The starting design was a 116-residue nanobody that the structural model could not place with confidence on its target, an ACT domain-containing protein from Bacillota. All structures and effects described here are computed predictions, plausible but untested by experiment.

Target sequence: MLVKQLSVFMENRPGRLYKLTHALGKEGIDFVTLSIADTKDFGIVRFIARDNERAFEILKNEGFTVGITELIGVEVADKPNALAEVVALMEQENINIEYLYSFVLTNHNTAKILMRVNDTERAVKILEQKGIKLLSEKIL

Starting nanobody: EVQLVESGGGLVQPGRSLTLSCAASGFSFEEDVEGWYRQAPGKQRELVAAVGEREPVYADSVKGRFTISRDNAKNSIYLQMNSLRPEDTALYYCAAYDLSLEELYWGQGTQVTVSS

Backbone model:
């Protein structure tokens, strides 16, 4: 099971992030988590919304270049070494983590970790074999 | 299989113009990010121009001289290069970035040489 992230191409110009957040905000779309990856020439805004399908359609209709990226999601205890254990497992299995970020949902004692790796199918199998809880497509 | 095929390179005198073309197969230009990169001898590959759904992005060194365009019906992108200078001499690559797969695809490149 993989989590779906929205990925939006963004020029490095003033006001672009505002235009993105405004387009979604006026339609009542709530962000679950957001991460920005920038180069000097352009950026990719990566995020998950509570209603990804509606957010995708809104952004397409507003003229944004948007795609849907699949990530591995895991749930770990909210304690200092929990992330390090997941990272160490990927390293032990020679799986490269291309990026990761985390978030906490309201009223939870756990952290959600989202990551993109170079070998998704093998990573999922290894995580399942180690008893690590994988997030479903509906992470809410 | 994704394939990007560039054409239109050549030897030109300074101040002249060239148009580069890139045709794609196995990939649709209309939903992702496409662009042109160049690599001069002994230098790193650099972005020249990119386009998505909105306004194109250009390297500062080519602004006002180069124009990127896209023809979705032909699944092609173009780079109109005006007022060419010797420093524009490079191997020019067509590139496509798939936002969903987060993968960058490259053509084999077309040489542009600006010399007297």

Residues are numbered sequentially along each chain, not by an antibody scheme. Each variant was built on and compared with the template, the best design up to that point.

## Variant 1: positions 57 and 97

The first variant combined V to L at position 57, in the binding loop CDR2, with Y to V at position 97, in CDR3. Without a reliable pose, neither original residue had assignable contacts. Predicted binding was reduced. The placement stayed uncertain, leaving the result unexplained, and the starting design remained the template.

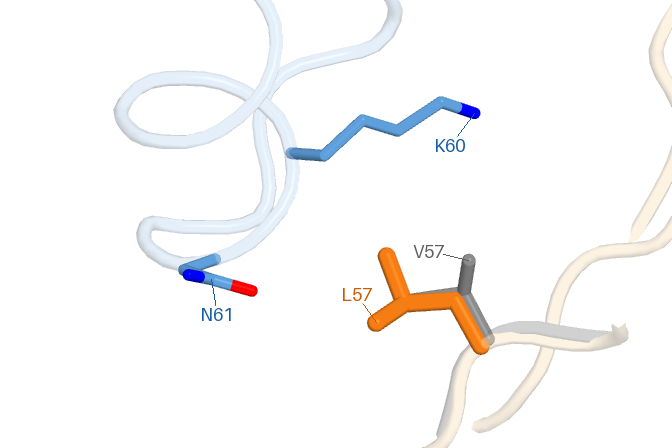
V to L at position 57 near target K60 and N61, with the old binder laid onto the new pose (old side chain gray, new orange, target residues blue). Each close-up shows one of several predicted models, with close polar atoms joined by dashes; the text counts only contacts that most of the models share.

## Variant 2: position 54

R to K at position 54 exchanged a CDR2 residue with no known partners for another of the same charge. Predicted binding was essentially unchanged. No dependable pose emerged, and arginine was retained.

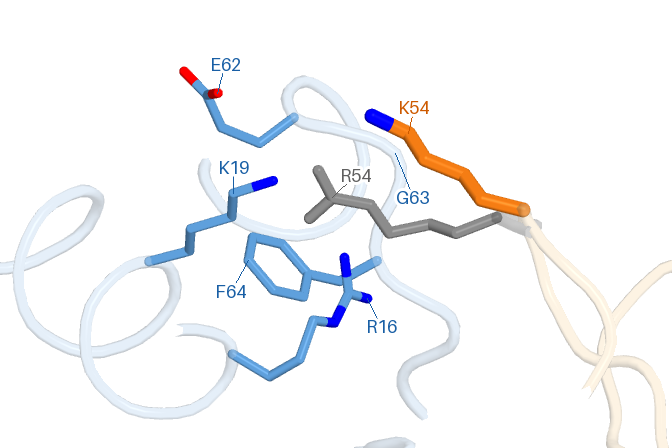
R to K at position 54, with target R16, K19 and E62 to F64.

## Variant 3: position 101

In CDR3, L to Q at position 101 put a polar amide in place of a hydrophobic side chain whose contacts were undefined. The calculation showed no real preference. The binding mode was still unresolved, and leucine stayed.

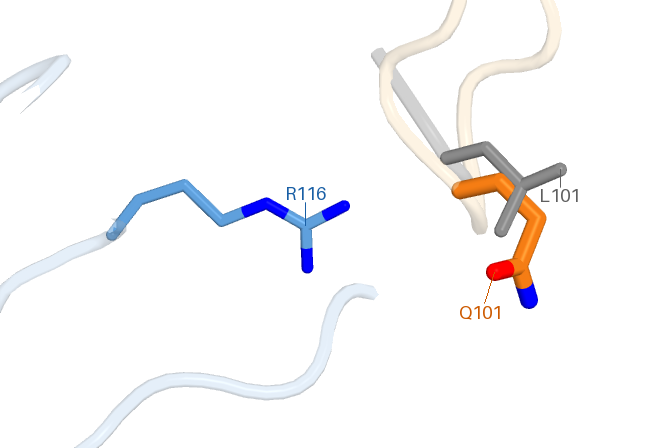
L to Q at position 101, with target R116.

## Variant 4: positions 53 and 102

E to H at position 53 and E to V at position 102 removed an acidic residue from each of CDR2 and CDR3, neither with established partners. The variant underperformed in silico and was dropped. It too lacked a reliable pose, and the two effects could not be separated.

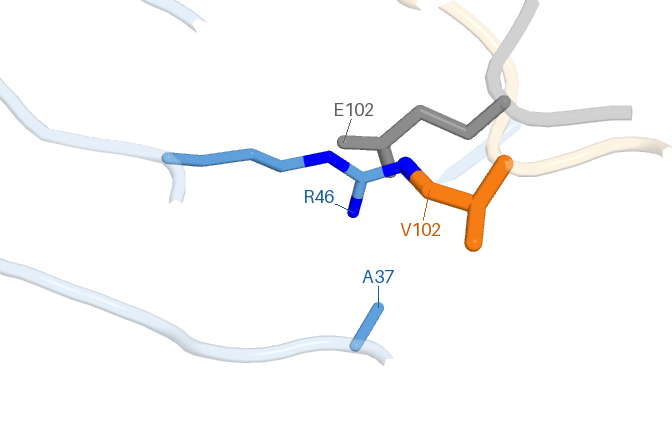
E to V at position 102 near target A37 and R46, with the old binder laid onto the new pose.

## Variant 5: positions 56 and 102

P to D at position 56, in CDR2, was paired with E to Q at position 102, again with no prior contacts to go on. This was a poorer predicted binder, and its uncertain placement offered no explanation. The template stood.

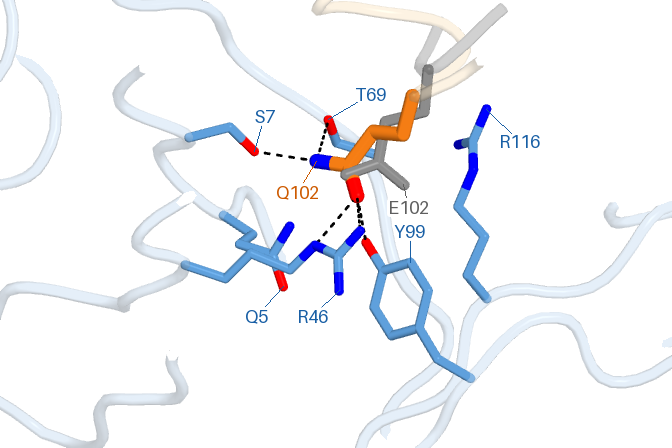
E to Q at position 102, with target residues including R46, Y99 and R116.

## Variant 6: positions 56 and 102

The same two unplaced residues were changed by P to N at position 56 and E to W at position 102. The pair was disfavored by the calculation and discarded. No settled pose appeared, although all three variants lacking binder E102 had now lost ground, suggesting that this glutamate mattered.

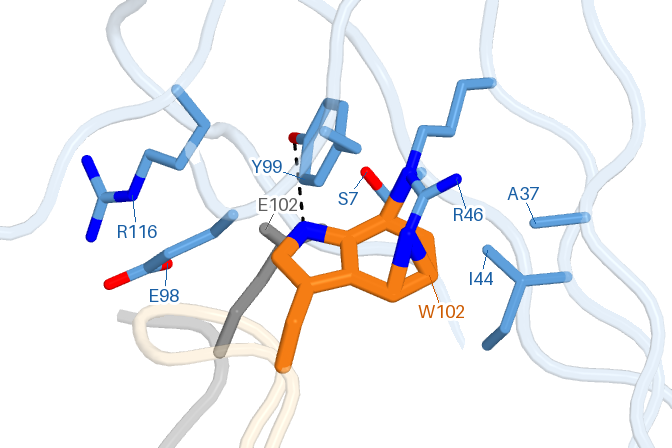
E to W at position 102, with target residues including I44, R46, Y99 and R116.

## Variant 7: position 56

P to I at position 56 replaced only the proline, whose contacts were still unknown. Predicted binding was greatly improved, and the variant became the template.

The nanobody now adopted a confident pose, with a backbone hydrogen bond from I56 to E11 on a target strand. Proline restricts the backbone and lacks an amide hydrogen, so its removal may have let CDR2 settle against the target. Aspartate and asparagine would also have freed the backbone, but the accompanying loss of binder E102 may have masked any benefit.

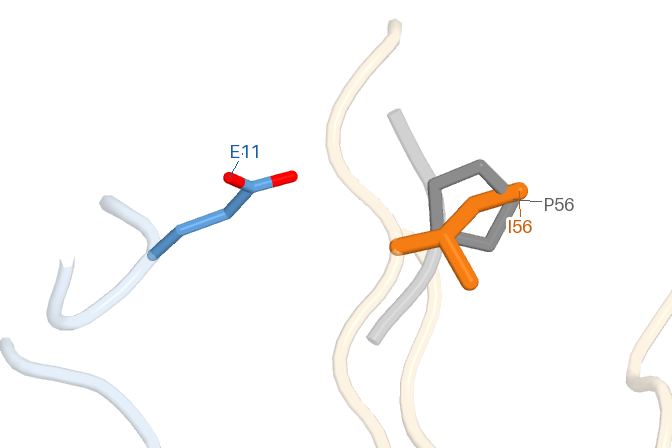
P to I at position 56, with target E11.

## Variant 8: position 53

E to R at position 53 reversed the charge of a residue that lay against target G63 and T65 and made a backbone hydrogen bond to T65. The variant was more likely to bind, by the model, and was carried forward.

R53 kept both interactions with T65, rested against target K60, and hydrogen-bonded to the backbone of K60 and F64. Arginine's reach and hydrogen-bond donors probably suited the carbonyls available where the target helix gives way to a loop.

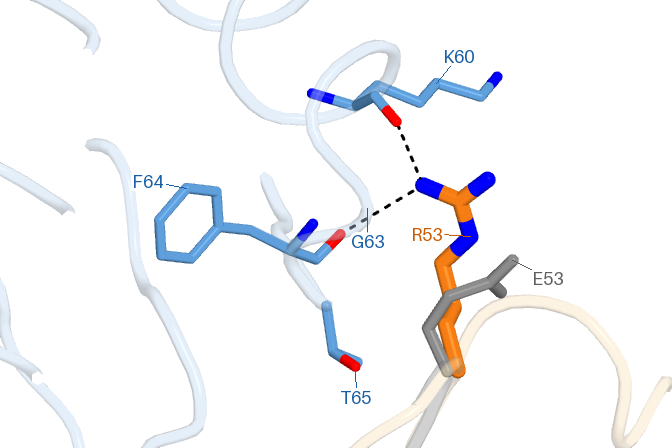
E to R at position 53, with target K60, G63, F64 and T65.

## Variant 9: positions 32 and 99

D to N at position 32, in CDR1, accompanied L to I at position 99, in CDR3. D32 had only grazed target T65, whereas L99 contacted target S7, I44, T65, V66 and G67. The result was a better predicted binder, and both substitutions entered the template.

N32 remained marginal. I99 touched only S7, V66 and G67, while neighboring binder S100 gained contact with G67. The β-branched isoleucine may have seated CDR3 better along this target strand, although neither substitution was tested alone.

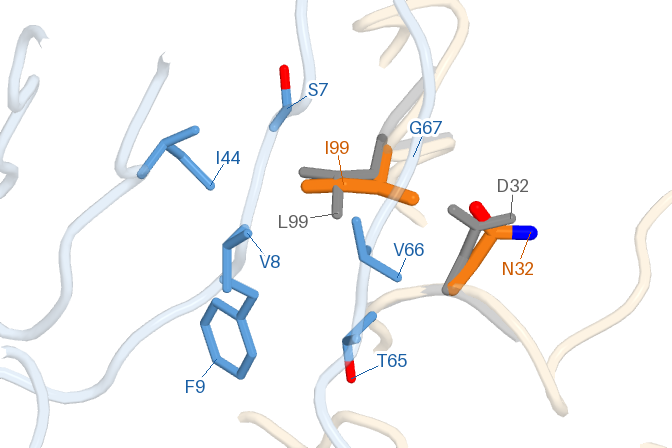
L to I at position 99 and D to N at position 32, with target residues including S7, I44 and T65 to G67.

## Variant 10: position 55

E to K at position 55 altered a CDR2 residue that leaned on target F9 and hydrogen-bonded to both the backbone and side chain of target T65. Predicted binding was sharply reduced, and glutamate was kept.

K55 formed a salt bridge with target E11 but lost the T65 bonds and lay near the like charge of target K19. Binder K63 similarly approached target R13, and binder R53, I56 and S100 each lost an interaction. The new salt bridge apparently could not offset the missing bonds and added repulsion.

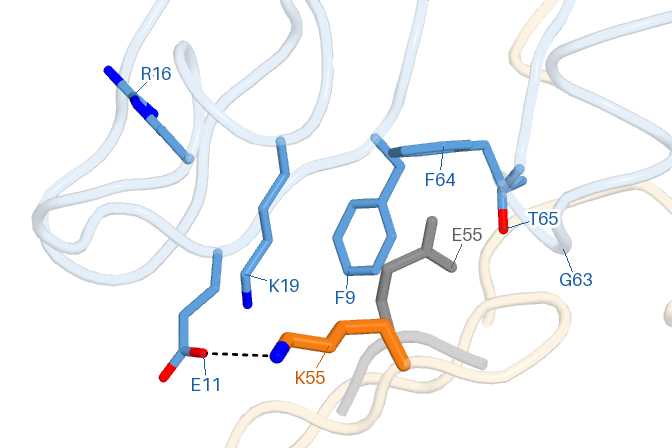
E to K at position 55, with target residues including F9, E11, K19 and T65.

## Variant 11: positions 32 and 99

N to P at position 32 was combined with a reversion, I to L at position 99. N32 had brushed target T65, and I99 had rested on target S7, V66 and G67. The variant was less likely to bind, by the model, and was set aside.

P32 made no lasting contact, and L99 regained target I44 and T65. Binder E30 gained a salt bridge to target K60, but the hydrogen bonds from R53 to target F64 and from I56 to target E11 disappeared. Either a stiffened CDR1 or the returning leucine could have shifted the loops.

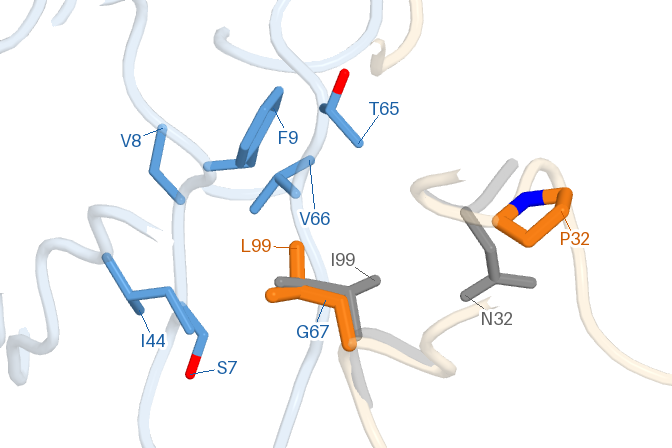
I to L at position 99 and N to P at position 32, with target residues including S7, I44 and T65 to G67.

## Variant 12: positions 55 and 99

E to Q at position 55 neutralized the residue bonded to target T65, while I to L at position 99 changed the one lying on target S7, V66 and G67. The combination underperformed in silico, leaving the template in place.

Q55 kept the F9 and T65 interactions and added target E11 and G63. L99 again spread to I44 and T65, while binder S100 lost G67. More contacts thus did not make a better design, and the cost may have come from the missing charge, the leucine or both.

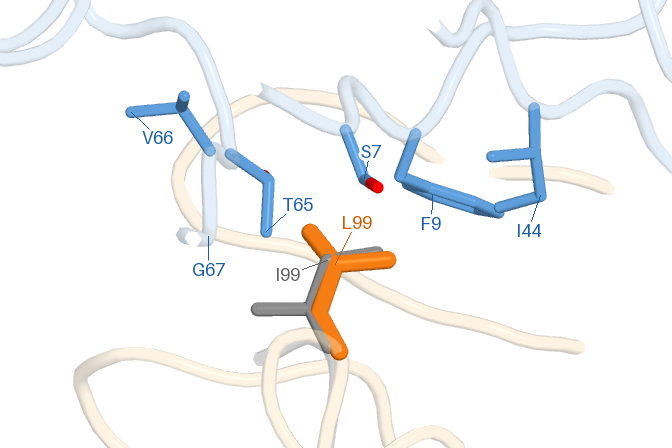
I to L at position 99, with target S7, F9, I44 and T65 to G67.

## Variant 13: position 97

Y to N at position 97 removed a CDR3 aromatic ring that only skimmed target I44 and R46. It was strongly disfavored by the calculation, and tyrosine stayed.

N97 had no persistent target contact, and the bond from I56 to target E11 was lost. These small changes hardly explain so large an effect. The ring may instead have supported the shape of CDR3, which would also fit the decline of the variant carrying valine here.

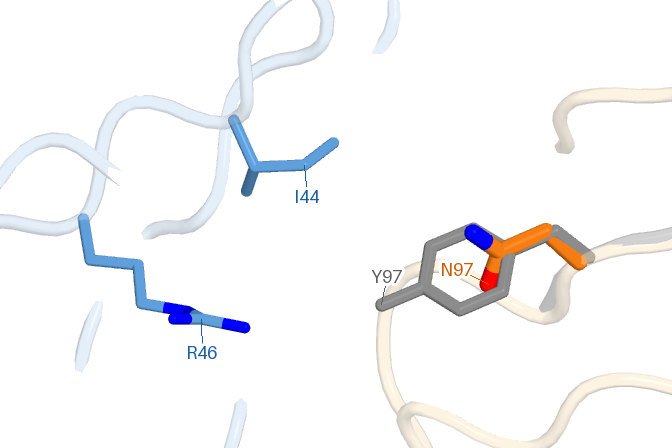
Y to N at position 97, with target I44 and R46.

## Variant 14: position 54

R to K at position 54 recurred, now in a template where the arginine lay against target G63. Predicted binding was again about the same, and the template was kept. Lysine made the same contact, suggesting that either long, basic side chain sufficed.

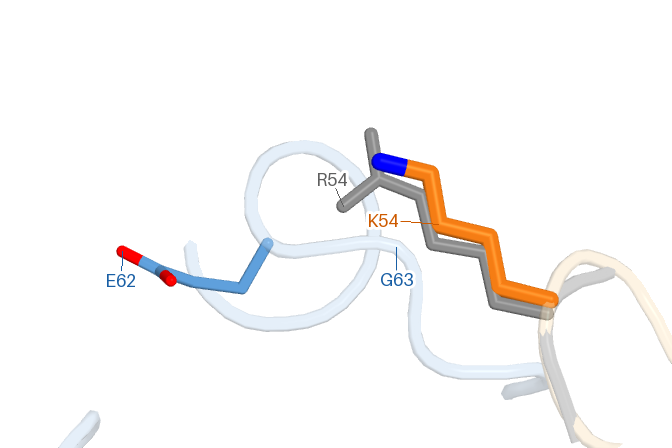
R to K at position 54, with target E62 and G63.

## Variant 15: position 51

V to M at position 51 lengthened a CDR2 side chain in faint contact with target F9. The variant performed on a par with the template in silico and was not adopted. Methionine touched F9 just as lightly. The bond from I56 to target E11 vanished without evident cost, implying that this bond alone did not explain the benefit of isoleucine.

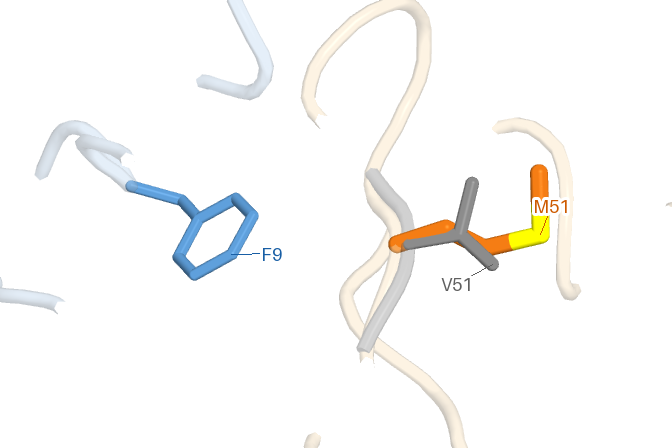
V to M at position 51, with target F9.

## Variant 16: position 55

E to Y at position 55 put an aromatic ring in place of the glutamate that engaged target F9 and T65. This was a far poorer predicted binder and was rejected.

Y55 lay against target F9, E11 and F64 but made no hydrogen bonds to T65, and binder R53 and I56 also lost interactions. As with lysine, the likely cause was the loss of a compact hydrogen-bond acceptor holding CDR2 to the target loop.

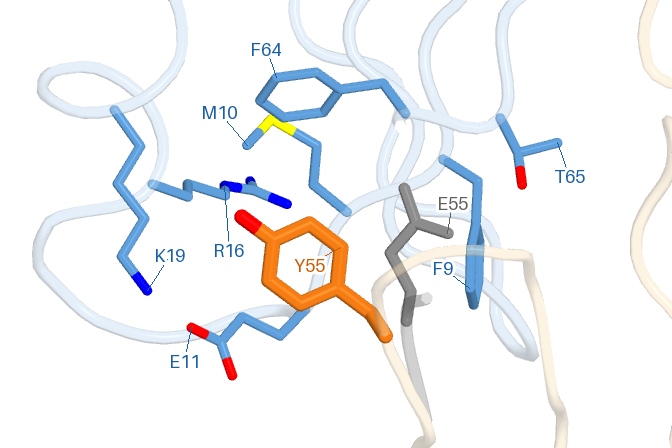
E to Y at position 55, with target residues including F9, E11, F64 and T65.

## Variant 17: position 102

E to I at position 102 replaced a glutamate that formed salt bridges with target R46 and R116, contacted target T69 and Y99, and hydrogen-bonded to that tyrosine. The variant was much less likely to bind, by the model, and was not kept.

I102 touched R46, T69 and Y99 but could make none of those polar bonds. Binder I56 and S100 lost interactions, while V33, Y37 and Y97 gained contact with target F42. The added packing probably could not compensate for depriving two arginines of their acidic partner.

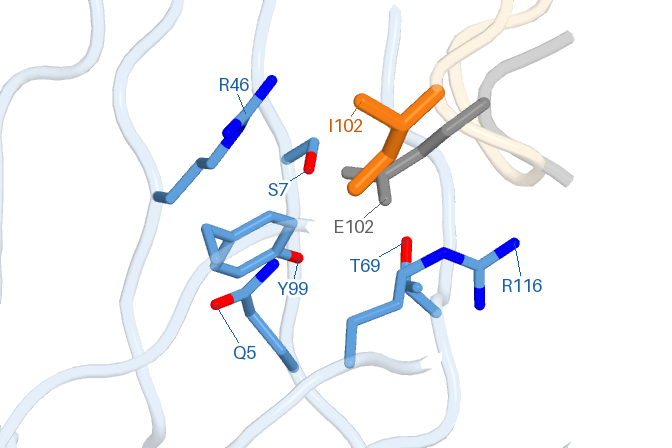
E to I at position 102, with target residues including R46, T69, Y99 and R116.

## The best design and the target's preferences

Variant 9 ranked best overall, with a confident modelled interface and far better predicted binding than the start. It carried D to N at position 32, E to R at position 53, P to I at position 56 and L to I at position 99.

Final nanobody: EVQLVESGGGLVQPGRSLTLSCAASGFSFEENVEGWYRQAPGKQRELVAAVGRREIVYADSVKGRFTISRDNAKNSIYLQMNSLRPEDTALYYCAAYDISLEELYWGQGTQVTVSS

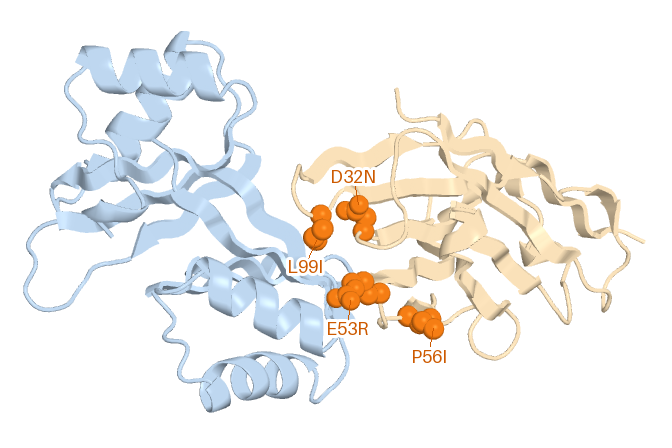
The final complex, with the target pale blue, the binder pale orange and side chains that differ from the start as orange spheres.

The predictions favored an interface carried by CDR2 and CDR3, supported by binder V33 on target F9 and framework L47 on target D41 and F42. In CDR2, they favored arginine at 53 to reach the target backbone at K60 and F64, glutamate at 55 to accept hydrogen bonds from target T65, and isoleucine over proline at 56. In CDR3, they favored glutamate at 102 to pair with target R46 and R116, and tyrosine at 97 despite its sparse contacts. Isoleucine at 99 was preferred in combination with asparagine at 32, while binder S100 and L101 supplied backbone hydrogen bonds to target T69 and R116.

Binder positions 51 and 54 tolerated the conservative substitutions tried. The changes the calculations most disfavored were proline at 56, a small polar residue at 97, and exchanging the glutamate at 55 for a basic or aromatic side chain or the one at 102 for a hydrophobic one.